User: The target is peptide deformylase from unclassified Candidatus Absconditabacteria.

Target sequence: MQKYIIQTGDRNPILRSKSEFVDEITPEIKTFCQDLIKLMRKHDGVGLAAPQVGKNIRIIATTQRDMKKTKEALLAETIMINPEIKEFSKDTIIGEEACISLPDILGKVKRYKSLTVEYLDIKGNKQKKKLKDFNAVIVQHEMDHLEGILFTDKLIKKNNVKKM

Starting binder, 70 residues: FSASSYRFLIPKNGGERFVSKDEAVELVRRAASREEAAELIERAAELYEKHGGNPAAIFVLERALLRRRQ

The two are predicted to dock like this:
Amino acid sequence: MQKYIIQTGDRNPILRSKSEFVDEITPEIKTFCQDLIKLMRKHDGVGLAAPQVGKNIRIIATTQRDMKKTKEALLAETIMINPEIKEFSKDTIIGEEACISLPDILGKVKRYKSLTVEYLDIKGNKQKKKLKDFNAVIVQHEMDHLEGILFTDKLIKKNNVKKM
Amino acid sequence: FSASSYRFLIPKNGGERFVSKDEAVELVRRAASREEAAELIERAAELYEKHGGNPAAIFVLERALLRRRQ
Repeated sequence: MQKYIIQTGDRNPILRSKSEFVDEITPEIKTFCQDLIKLMRKHDGVGLAAPQVGKNIRIIATTQRDMKKTKEALLAETIMINPEIKEFSKDTIIGEEACISLPDILGKVKRYKSLTVEYLDIKGNKQKKKLKDFNAVIVQHEMDHLEGILFTDKLIKKNNVKKM
Repeated sequence: FSASSYRFLIPKNGGERFVSKDEAVELVRRAASREEAAELIERAAELYEKHGGNPAAIFVLERALLRRRQ
């Protein structure tokens, strides 16, 4: 049984390291991806990156909301292996962000309003998605973790850091 | 990306009220039916659109809806 410790702190060297590409999707990688989704849920997250659980590999878990309106709206929880943003919109949005690795901190961040991301799924198939609004914000937030970047690095000025 | 510490704006008694995440999830769980829970979430989403706020709260409520059996 593998145990994962949530990495916290602005100066945590694991959170501040660049993550390595995943060369092979082994059974161990597949198990890790499933565990990452479970950890995201456990910590009330809508995204979680592998460095946040102590592994500097290029894997993120994200959540998307199905934009079709039904009485039972669909949430998709997506593993992205080796994600790469191919395009960004010109438009941006400003929103409050919080991070499982920086408890009790909220702040406003400017993000691109939409993007196109390419990635491998857990089966190793290449995927390409165009995401917008909060779905795009989540991916940008989680991909920053793969570069050792925290949302507190990107705060807009004026009352950006608040204790919760 | 965390949603655990956000205050949730929900419809209540003809108005709107801020509640904790746990309270909001419980309202979804205690709704008389899945249809009523989905309606609660839809109205909460409308309030977020109208007043602004962090949409992560809505994702958390939709996760709670998915866990309902009925």

All structures and binding verdicts here are computed, estimated from modelled interfaces rather than measured. The first candidate makes two changes to the binder: phenylalanine 1 to arginine and asparagine 54 to tyrosine, both in loops. How does it compare with the starting design, our first reference?

Advisor: The pair is predicted to impair binding, so the reference stays. In the reference, the binder's Phe1 lies against the target's Val46, Glu97, Phe134 and His141, while its backbone hydrogen-bonds to Val46, Gly47 and Glu142. Binder Asn54 uses its side chain to reach the backbone of target Glu96. The model finds no dependable placement for the new residues, so their contacts can't be read. Arginine's charge probably suits the greasy part of Phe1's site poorly, but the two changes aren't separated.

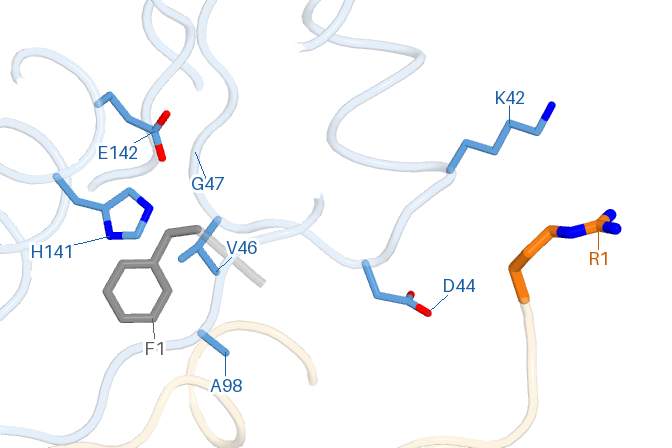
Binder change phenylalanine 1 to arginine, laid onto the earlier design's pose, with the old side chain gray, the new one orange and target residues including Val46, Gly47, His141 and Glu142 blue. In every panel, a dashed line is a polar contact in that particular model; the description keeps to bonds found in a majority of the models.

User: Next, arginine 34 to lysine in helix 2, together with arginine 63 to aspartate in helix 3. What happens?

Advisor: Predicted binding is reduced, and neither change is kept. Binder Arg34 forms a salt bridge with target Glu72. Binder Arg63 does more: it pairs with target Glu77, hydrogen-bonds to the backbone of Gly45 and rests on Arg41. The altered interface isn't modelled reliably. Lysine keeps the positive charge at 34, whereas aspartate reverses it at 63 and would face Glu77 with a like charge. That reversal is a plausible cause, though the pair can't prove it.

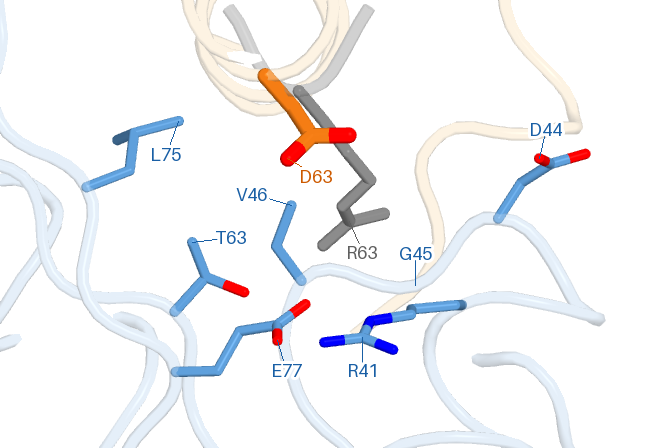
Binder change arginine 63 to aspartate, shown with target residues including Arg41, Gly45 and Glu77.

User: Staying in helix 3, a candidate combines phenylalanine 59 to tryptophan with glutamate 62 to aspartate. Does the larger ring or the shorter acid matter?

Advisor: Predicted binding is essentially unchanged, so the reference remains. Phe59 sits among the target's Val46, Thr63, Gln64, Arg65, Leu75, Phe134 and Ile138. Tryptophan keeps most of that company, swaps Gln64 for Met67 and adds a hydrogen bond to Thr63. Aspartate 62 retains the salt bridge to target Arg65 and the contacts with Ala73 and Leu75. Nearby, binder Leu66 loses its contact with Leu75. The likely reason for the level result is that both replacements preserve the essential character: a large aromatic at 59 and a negative charge at 62.

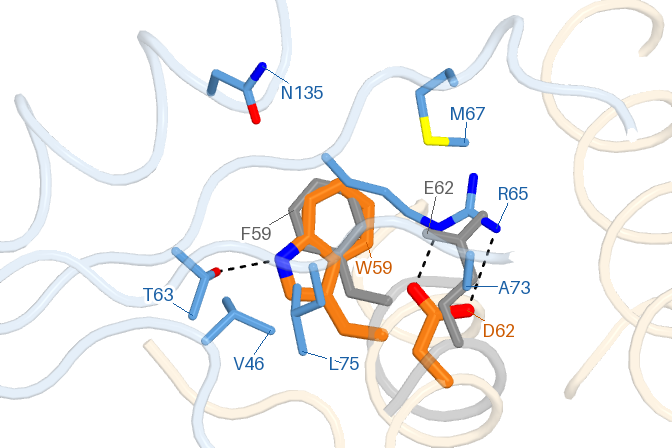
Binder changes phenylalanine 59 to tryptophan and glutamate 62 to aspartate, near target Val46, Thr63, Arg65 and Leu75.

User: What about serine 5 to leucine, a single change in the N-terminal loop?

Advisor: This one also leaves predicted binding unchanged, and it isn't carried forward. Ser5 touches only target Met164. Leucine keeps that contact and extends to Asp104, Ile105 and Leu106, but neighboring binder Ser4 gives up its contact with target Asp44. The extra greasy contact may be offset by that loss; the contacts alone don't settle it.

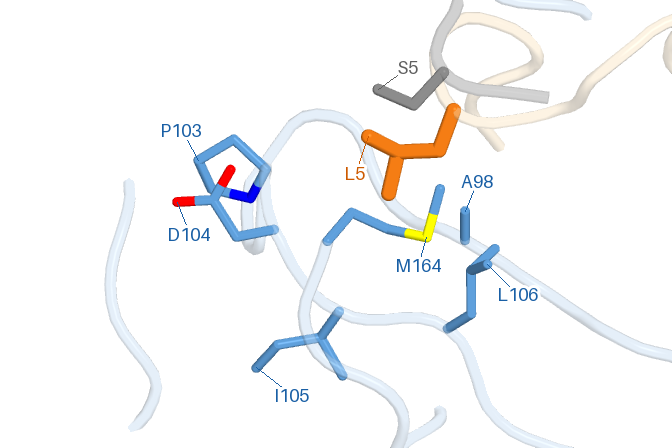
Binder change serine 5 to leucine, beside target Asp104, Ile105, Leu106 and Met164.

User: Now two changes in helix 3: alanine 56 to serine and leucine 66 to glutamine.

Advisor: Together they are predicted to improve binding, and both enter the reference. Ser56 keeps Ala56's contacts with target Val46 and Phe134. Gln66 has only a light touch on Ala73, Leu74 and Leu75, where Leu66 had pressed against Leu75. The gains appear elsewhere: binder Tyr6 hydrogen-bonds to the backbone of Glu97, Ala38 meets Glu72 and Asn54 meets Phe134. Binder Arg67 also no longer sits close to target Arg41, which may relieve some repulsion between like charges. Which change deserves the credit is unknown.

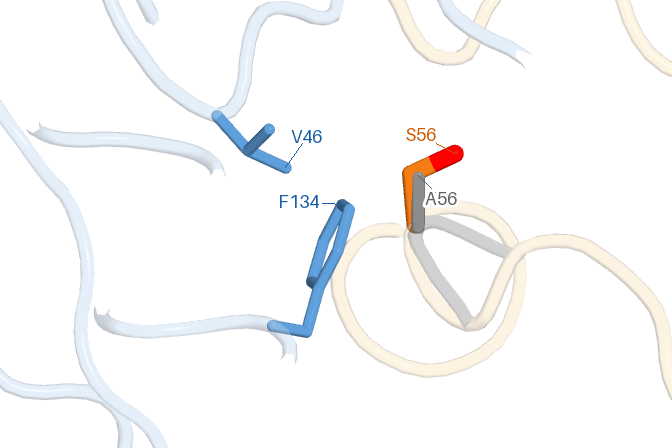
Binder change alanine 56 to serine, with target Val46 and Phe134.

User: Against that new reference, glutamate 39 becomes glutamine in helix 2 and glutamate 62 becomes lysine in helix 3. Does the charge at 62 matter?

Advisor: The candidate is predicted to weaken binding by a wide margin, and the reference stands. Glu39 has no lasting contact with the target, while Glu62 pairs with target Arg65 and lies against Ala73 and Leu75. No trustworthy arrangement emerges for the new side chains. Lysine would set positive against positive at Arg65, the likelier source of trouble, though glutamine 39 was changed at the same time.

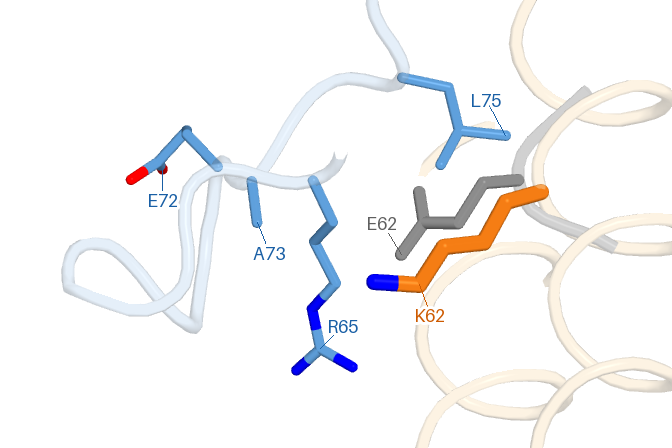
Binder change glutamate 62 to lysine, near target Arg65, Glu72, Ala73 and Leu75.

User: Another candidate puts arginine at 62 in place of glutamate, and also turns glutamine 66 to asparagine.

Advisor: Predicted binding is again sharply reduced, so both changes are dropped. As with lysine, arginine 62 would replace an attraction to target Arg65 with a repulsion, a reading that fits both candidates. Gln66 had only weak contact with Ala73, Leu74 and Leu75, so shortening it seems less likely to dominate, but it isn't tested alone. The modelled placement is too uncertain to show new contacts.

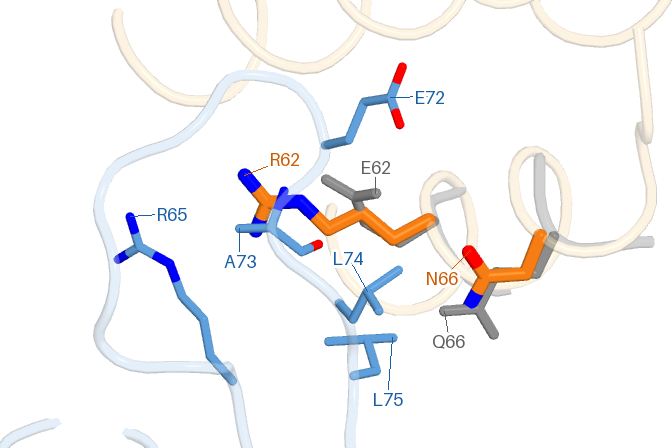
Binder changes glutamate 62 to arginine and glutamine 66 to asparagine, with target Arg65, Ala73, Leu74 and Leu75.

User: Back to the first residue: phenylalanine 1 to leucine, on its own.

Advisor: This is predicted to strengthen binding, and leucine 1 joins the reference. It retains the backbone hydrogen bonds to target Val46, Gly47 and Glu142, keeps the contacts with Val46, Glu97, Phe134 and His141, and adds Ile138. Binder Ile58 and Val60 also gain contacts, with Arg65 and Asp44, while Ser2 loses those with Ala98, Cys99 and Ile100. A compact greasy side chain seems to suit this site at least as well as an aromatic ring.

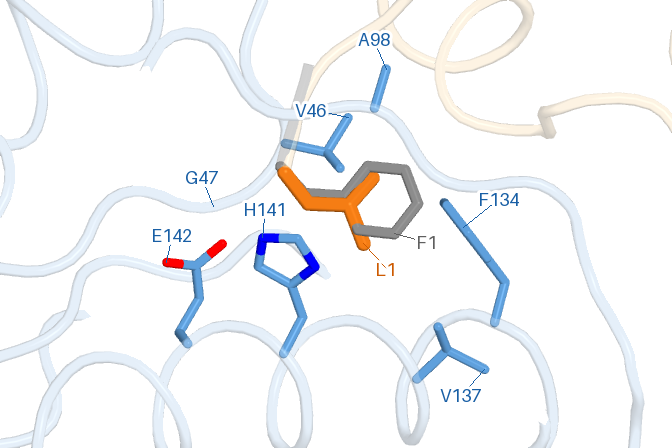
Binder change phenylalanine 1 to leucine, beside target Val46, Gly47, Phe134, His141 and Glu142.

User: Two residues along, alanine 3 to proline. Does a stiffer loop residue make a difference?

Advisor: Predicted binding is unchanged, so alanine 3 stays. Its backbone hydrogen-bonds to target Asp44; proline loses that bond and only grazes Asp44 and Ala98. Binder Arg63 also loses its contact with Arg41. Proline's ring limits backbone hydrogen bonding, which probably explains the missing bond, but not why the overall prediction holds level.

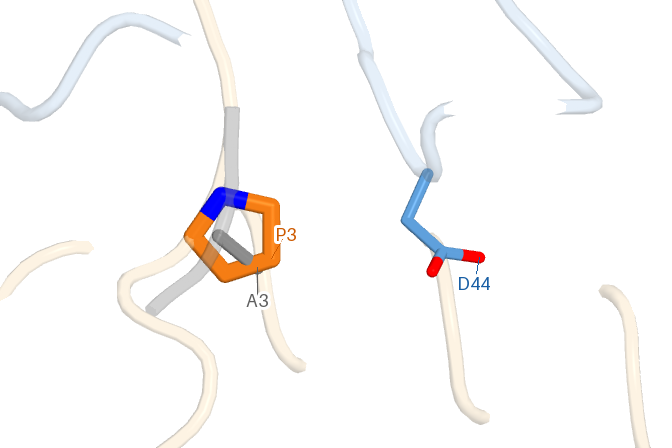
Binder change alanine 3 to proline, near target Asp44.

User: Next come proline 55 to glutamate, in a loop, and leucine 65 to lysine, in helix 3. Lysine 65 would sit near an acid, wouldn't it?

Advisor: It does, yet the pair is predicted to impair binding severely, and the reference is kept. Leu65 rests on target Glu72; Lys65 forms a salt bridge with it and hydrogen-bonds to the backbone of Ala73. Glutamate 55 still touches Phe134, as Pro55 does. However, the whole binder shifts in the model, and Arg63 loses its contact with Arg41. The local contacts look favorable, so they don't explain the size of the drop.

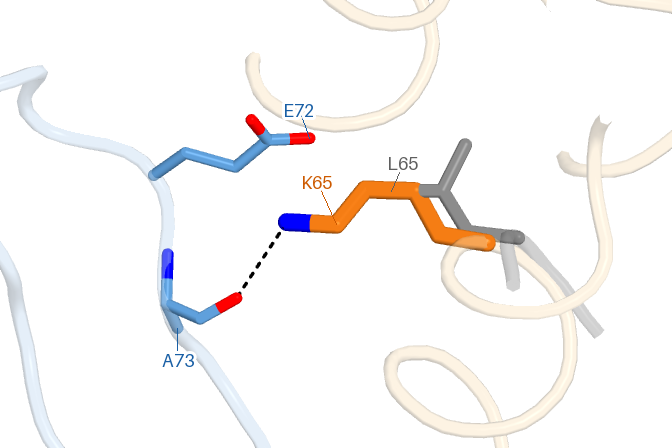
Binder change leucine 65 to lysine, with target Glu72 and Ala73.

User: Proline 3 returns, this time with arginine 7 to leucine in the first strand.

Advisor: Here predicted binding is improved, and both changes are carried forward. Pro3 now lies against target Asp44, though alanine's backbone hydrogen bond is still gone. Arg7 merely brushed Leu106, and Leu7 has no steady contact at all. The visible gain is at binder Ser4, which hydrogen-bonds to Glu96 and touches Glu96 and Leu106. Since proline 3 alone left the prediction level, leucine 7 seems to matter, at least alongside it; how is unclear from the contacts.

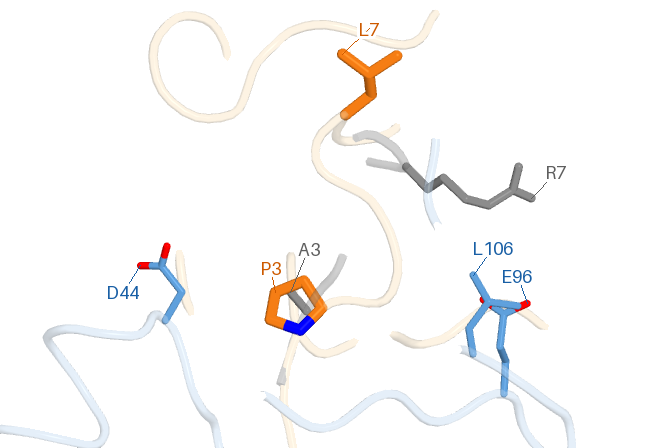
Binder changes alanine 3 to proline and arginine 7 to leucine, near target Asp44, Glu96 and Leu106.

User: With those in place, glycine 52 becomes leucine in a loop and arginine 63 becomes glutamine.

Advisor: That candidate is predicted to weaken binding greatly, leaving the reference as it was. Gly52 only skims target Glu96, whereas Arg63 holds its salt bridge with Glu77, its hydrogen bond to the Gly45 backbone and its contact with Arg41. Glutamine is polar but uncharged, so it can't supply the salt bridge, a likely part of the loss. The new pose is unreliable, and leucine 52 may contribute too.

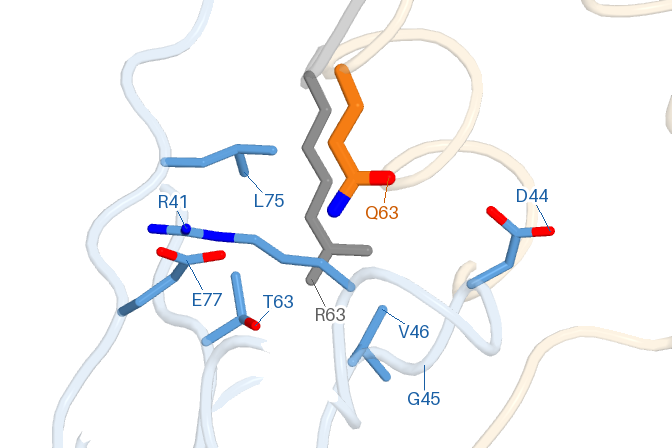
Binder change arginine 63 to glutamine, with target Arg41, Gly45 and Glu77.

User: Suppose leucine 1 goes back to phenylalanine while phenylalanine 59 becomes methionine?

Advisor: Predicted binding is much reduced, and neither is adopted. Phe1 keeps the backbone hydrogen bonds but loses Ile138. Met59 still meets Val46, Thr63, Arg65, Leu75 and Phe134, yet it also loses Ile138. Asn54 gains a hydrogen bond to the Glu96 backbone, while Pro3, Ser4 and Ala38 lose contacts with Asp44, Glu96 and Glu72. Reduced greasy contact around Ile138 may contribute, but the two changes can't be weighed separately.

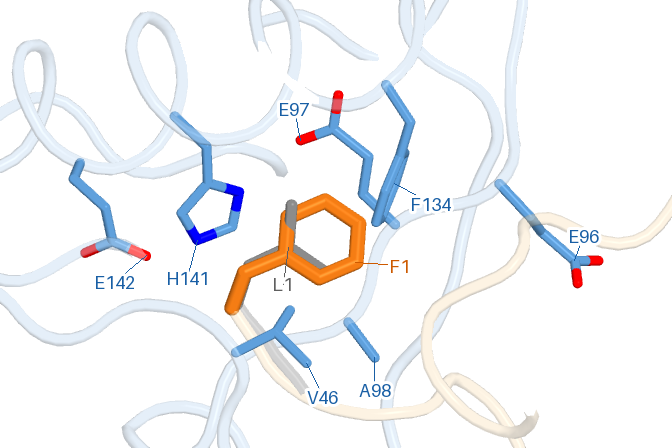
Binder change leucine 1 to phenylalanine, near target Val46, Phe134, His141 and Glu142.

User: A different pair: alanine 38 to methionine in helix 2, and phenylalanine 59 to tyrosine. Tyrosine at least keeps the ring.

Advisor: Even so, the pair is predicted to impair binding strongly, and the reference holds. Tyr59 keeps all of Phe59's contacts and adds a hydrogen bond to target Asn135; Met38 still lies on Glu72. Around them, Pro3 loses Asp44, Ser4 loses its hydrogen bond to Glu96 and Leu65 loses Glu72. Tyrosine's added polarity may be costly in a mostly greasy site, but the direct contacts give no clear explanation.

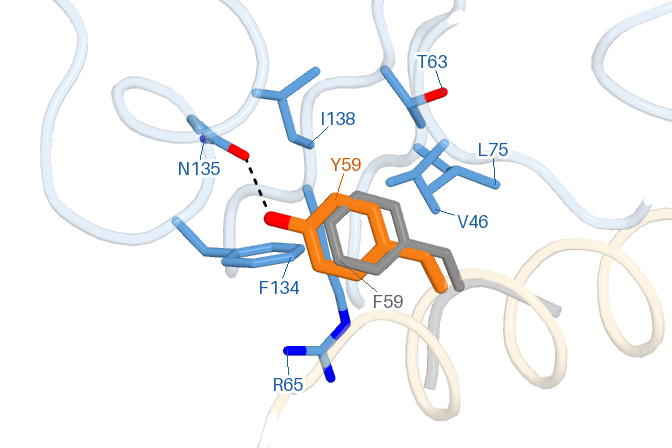
Binder change phenylalanine 59 to tyrosine, with target Val46, Leu75, Phe134, Asn135 and Ile138.

User: Now leucine 1 to asparagine, with lysine 21 to tyrosine in helix 1.

Advisor: Predicted binding falls heavily, so both are rejected. Leu1 supplies greasy contact around Val46, Phe134 and Ile138, and Lys21 makes a salt bridge with target Asp44. Asparagine is polar, and tyrosine lacks lysine's positive charge, so each could plausibly cost something. The model gives no firm placement for either, and their shares remain unknown.

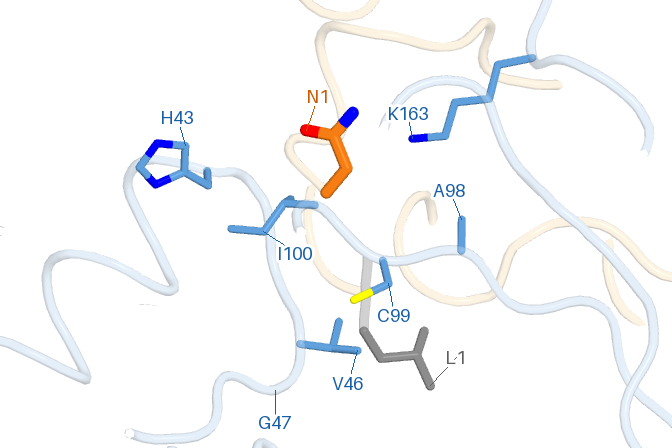
Binder change leucine 1 to asparagine, laid onto the earlier design's pose, with target residues including His43, Val46 and Gly47.

User: And phenylalanine 59 to aspartate, with nothing else altered?

Advisor: It is predicted to weaken binding drastically, and phenylalanine stays. Because this change stands alone, the effect belongs to position 59. Phe59 is surrounded by target Val46, Thr63, Arg65, Leu75, Phe134 and Ile138. A small, charged side chain is probably a poor match for that largely greasy setting, even with Arg65 nearby. No reliable new pose is available to show where aspartate goes.

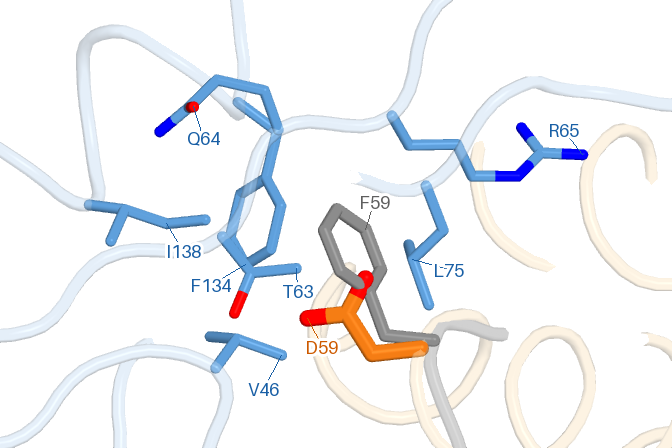
Binder change phenylalanine 59 to aspartate, laid onto the earlier design's pose, among target Val46, Leu75, Phe134 and Ile138.

User: One more pairing: leucine 1 to phenylalanine, with lysine 12 to leucine in a loop.

Advisor: This is predicted to impair binding, though less drastically than aspartate 59, and the reference is unchanged. Phe1 keeps its backbone hydrogen bonds and trades Ile138 for Val137. Residue 12 has no steady target contact before or after, while binder Arg34 gains contact with Glu72. The result agrees with the earlier single change favoring leucine at position 1, although leucine 12 could still have an indirect effect.

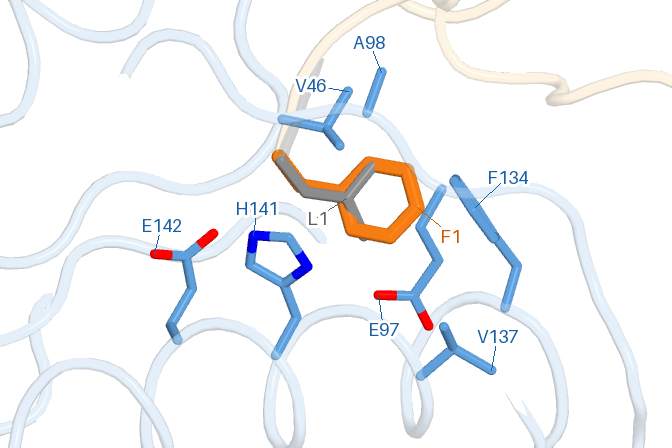
Binder change leucine 1 to phenylalanine, with target Val46, Phe134, Val137, His141 and Glu142.

User: Which design ends up best, and how does it compare with the start?

Advisor: The best is the reference carrying leucine 1, proline 3, leucine 7, serine 56 and glutamine 66. Its binding is predicted to be far better than the starting design's, with a confidently modelled interface.

Final binder: LSPSSYLFLIPKNGGERFVSKDEAVELVRRAASREEAAELIERAAELYEKHGGNPSAIFVLERALQRRRQ

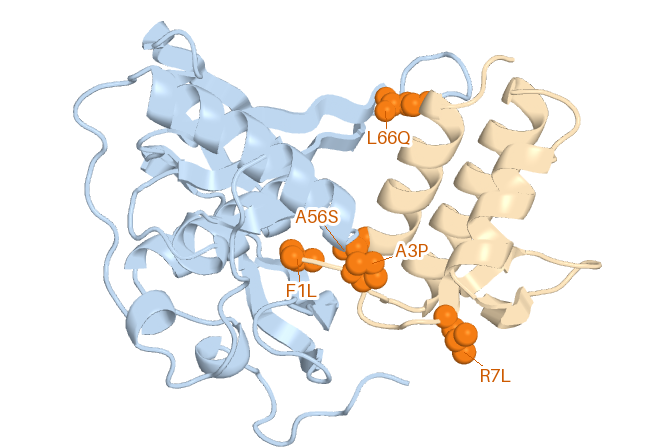
The whole final complex, with the target pale blue, the binder pale orange and side chains that differ from the start as orange spheres.

User: So what does this target want from a binder?

Advisor: The predictions favor a greasy center ringed by matched charges. At binder position 59, keep a large aromatic, greasy side chain: phenylalanine is the safest choice, tryptophan held level alongside aspartate 62, and aspartate alone was very costly. Methionine and tyrosine also fared badly, but only in pairs. At position 1, leucine is favored over phenylalanine for the site around target Val46, Phe134 and Ile138; arginine and asparagine did poorly, each with a partner change.

Around that center, position 62 wants an acid facing target Arg65, and position 63 wants arginine for Glu77 and the Gly45 backbone. Lysine 21 and arginine 34 offer positive charge to Asp44 and Glu72, though their replacements were never tested alone. Avoid reversing these charges, and be wary of polar or charged residues in the greasy center.

Finally, a good local contact isn't enough. Lysine 65 gained a salt bridge in a candidate that did far worse, while leucine 7 touched nothing steadily in one that improved. Judge the whole predicted interface, and test paired changes separately before assigning credit.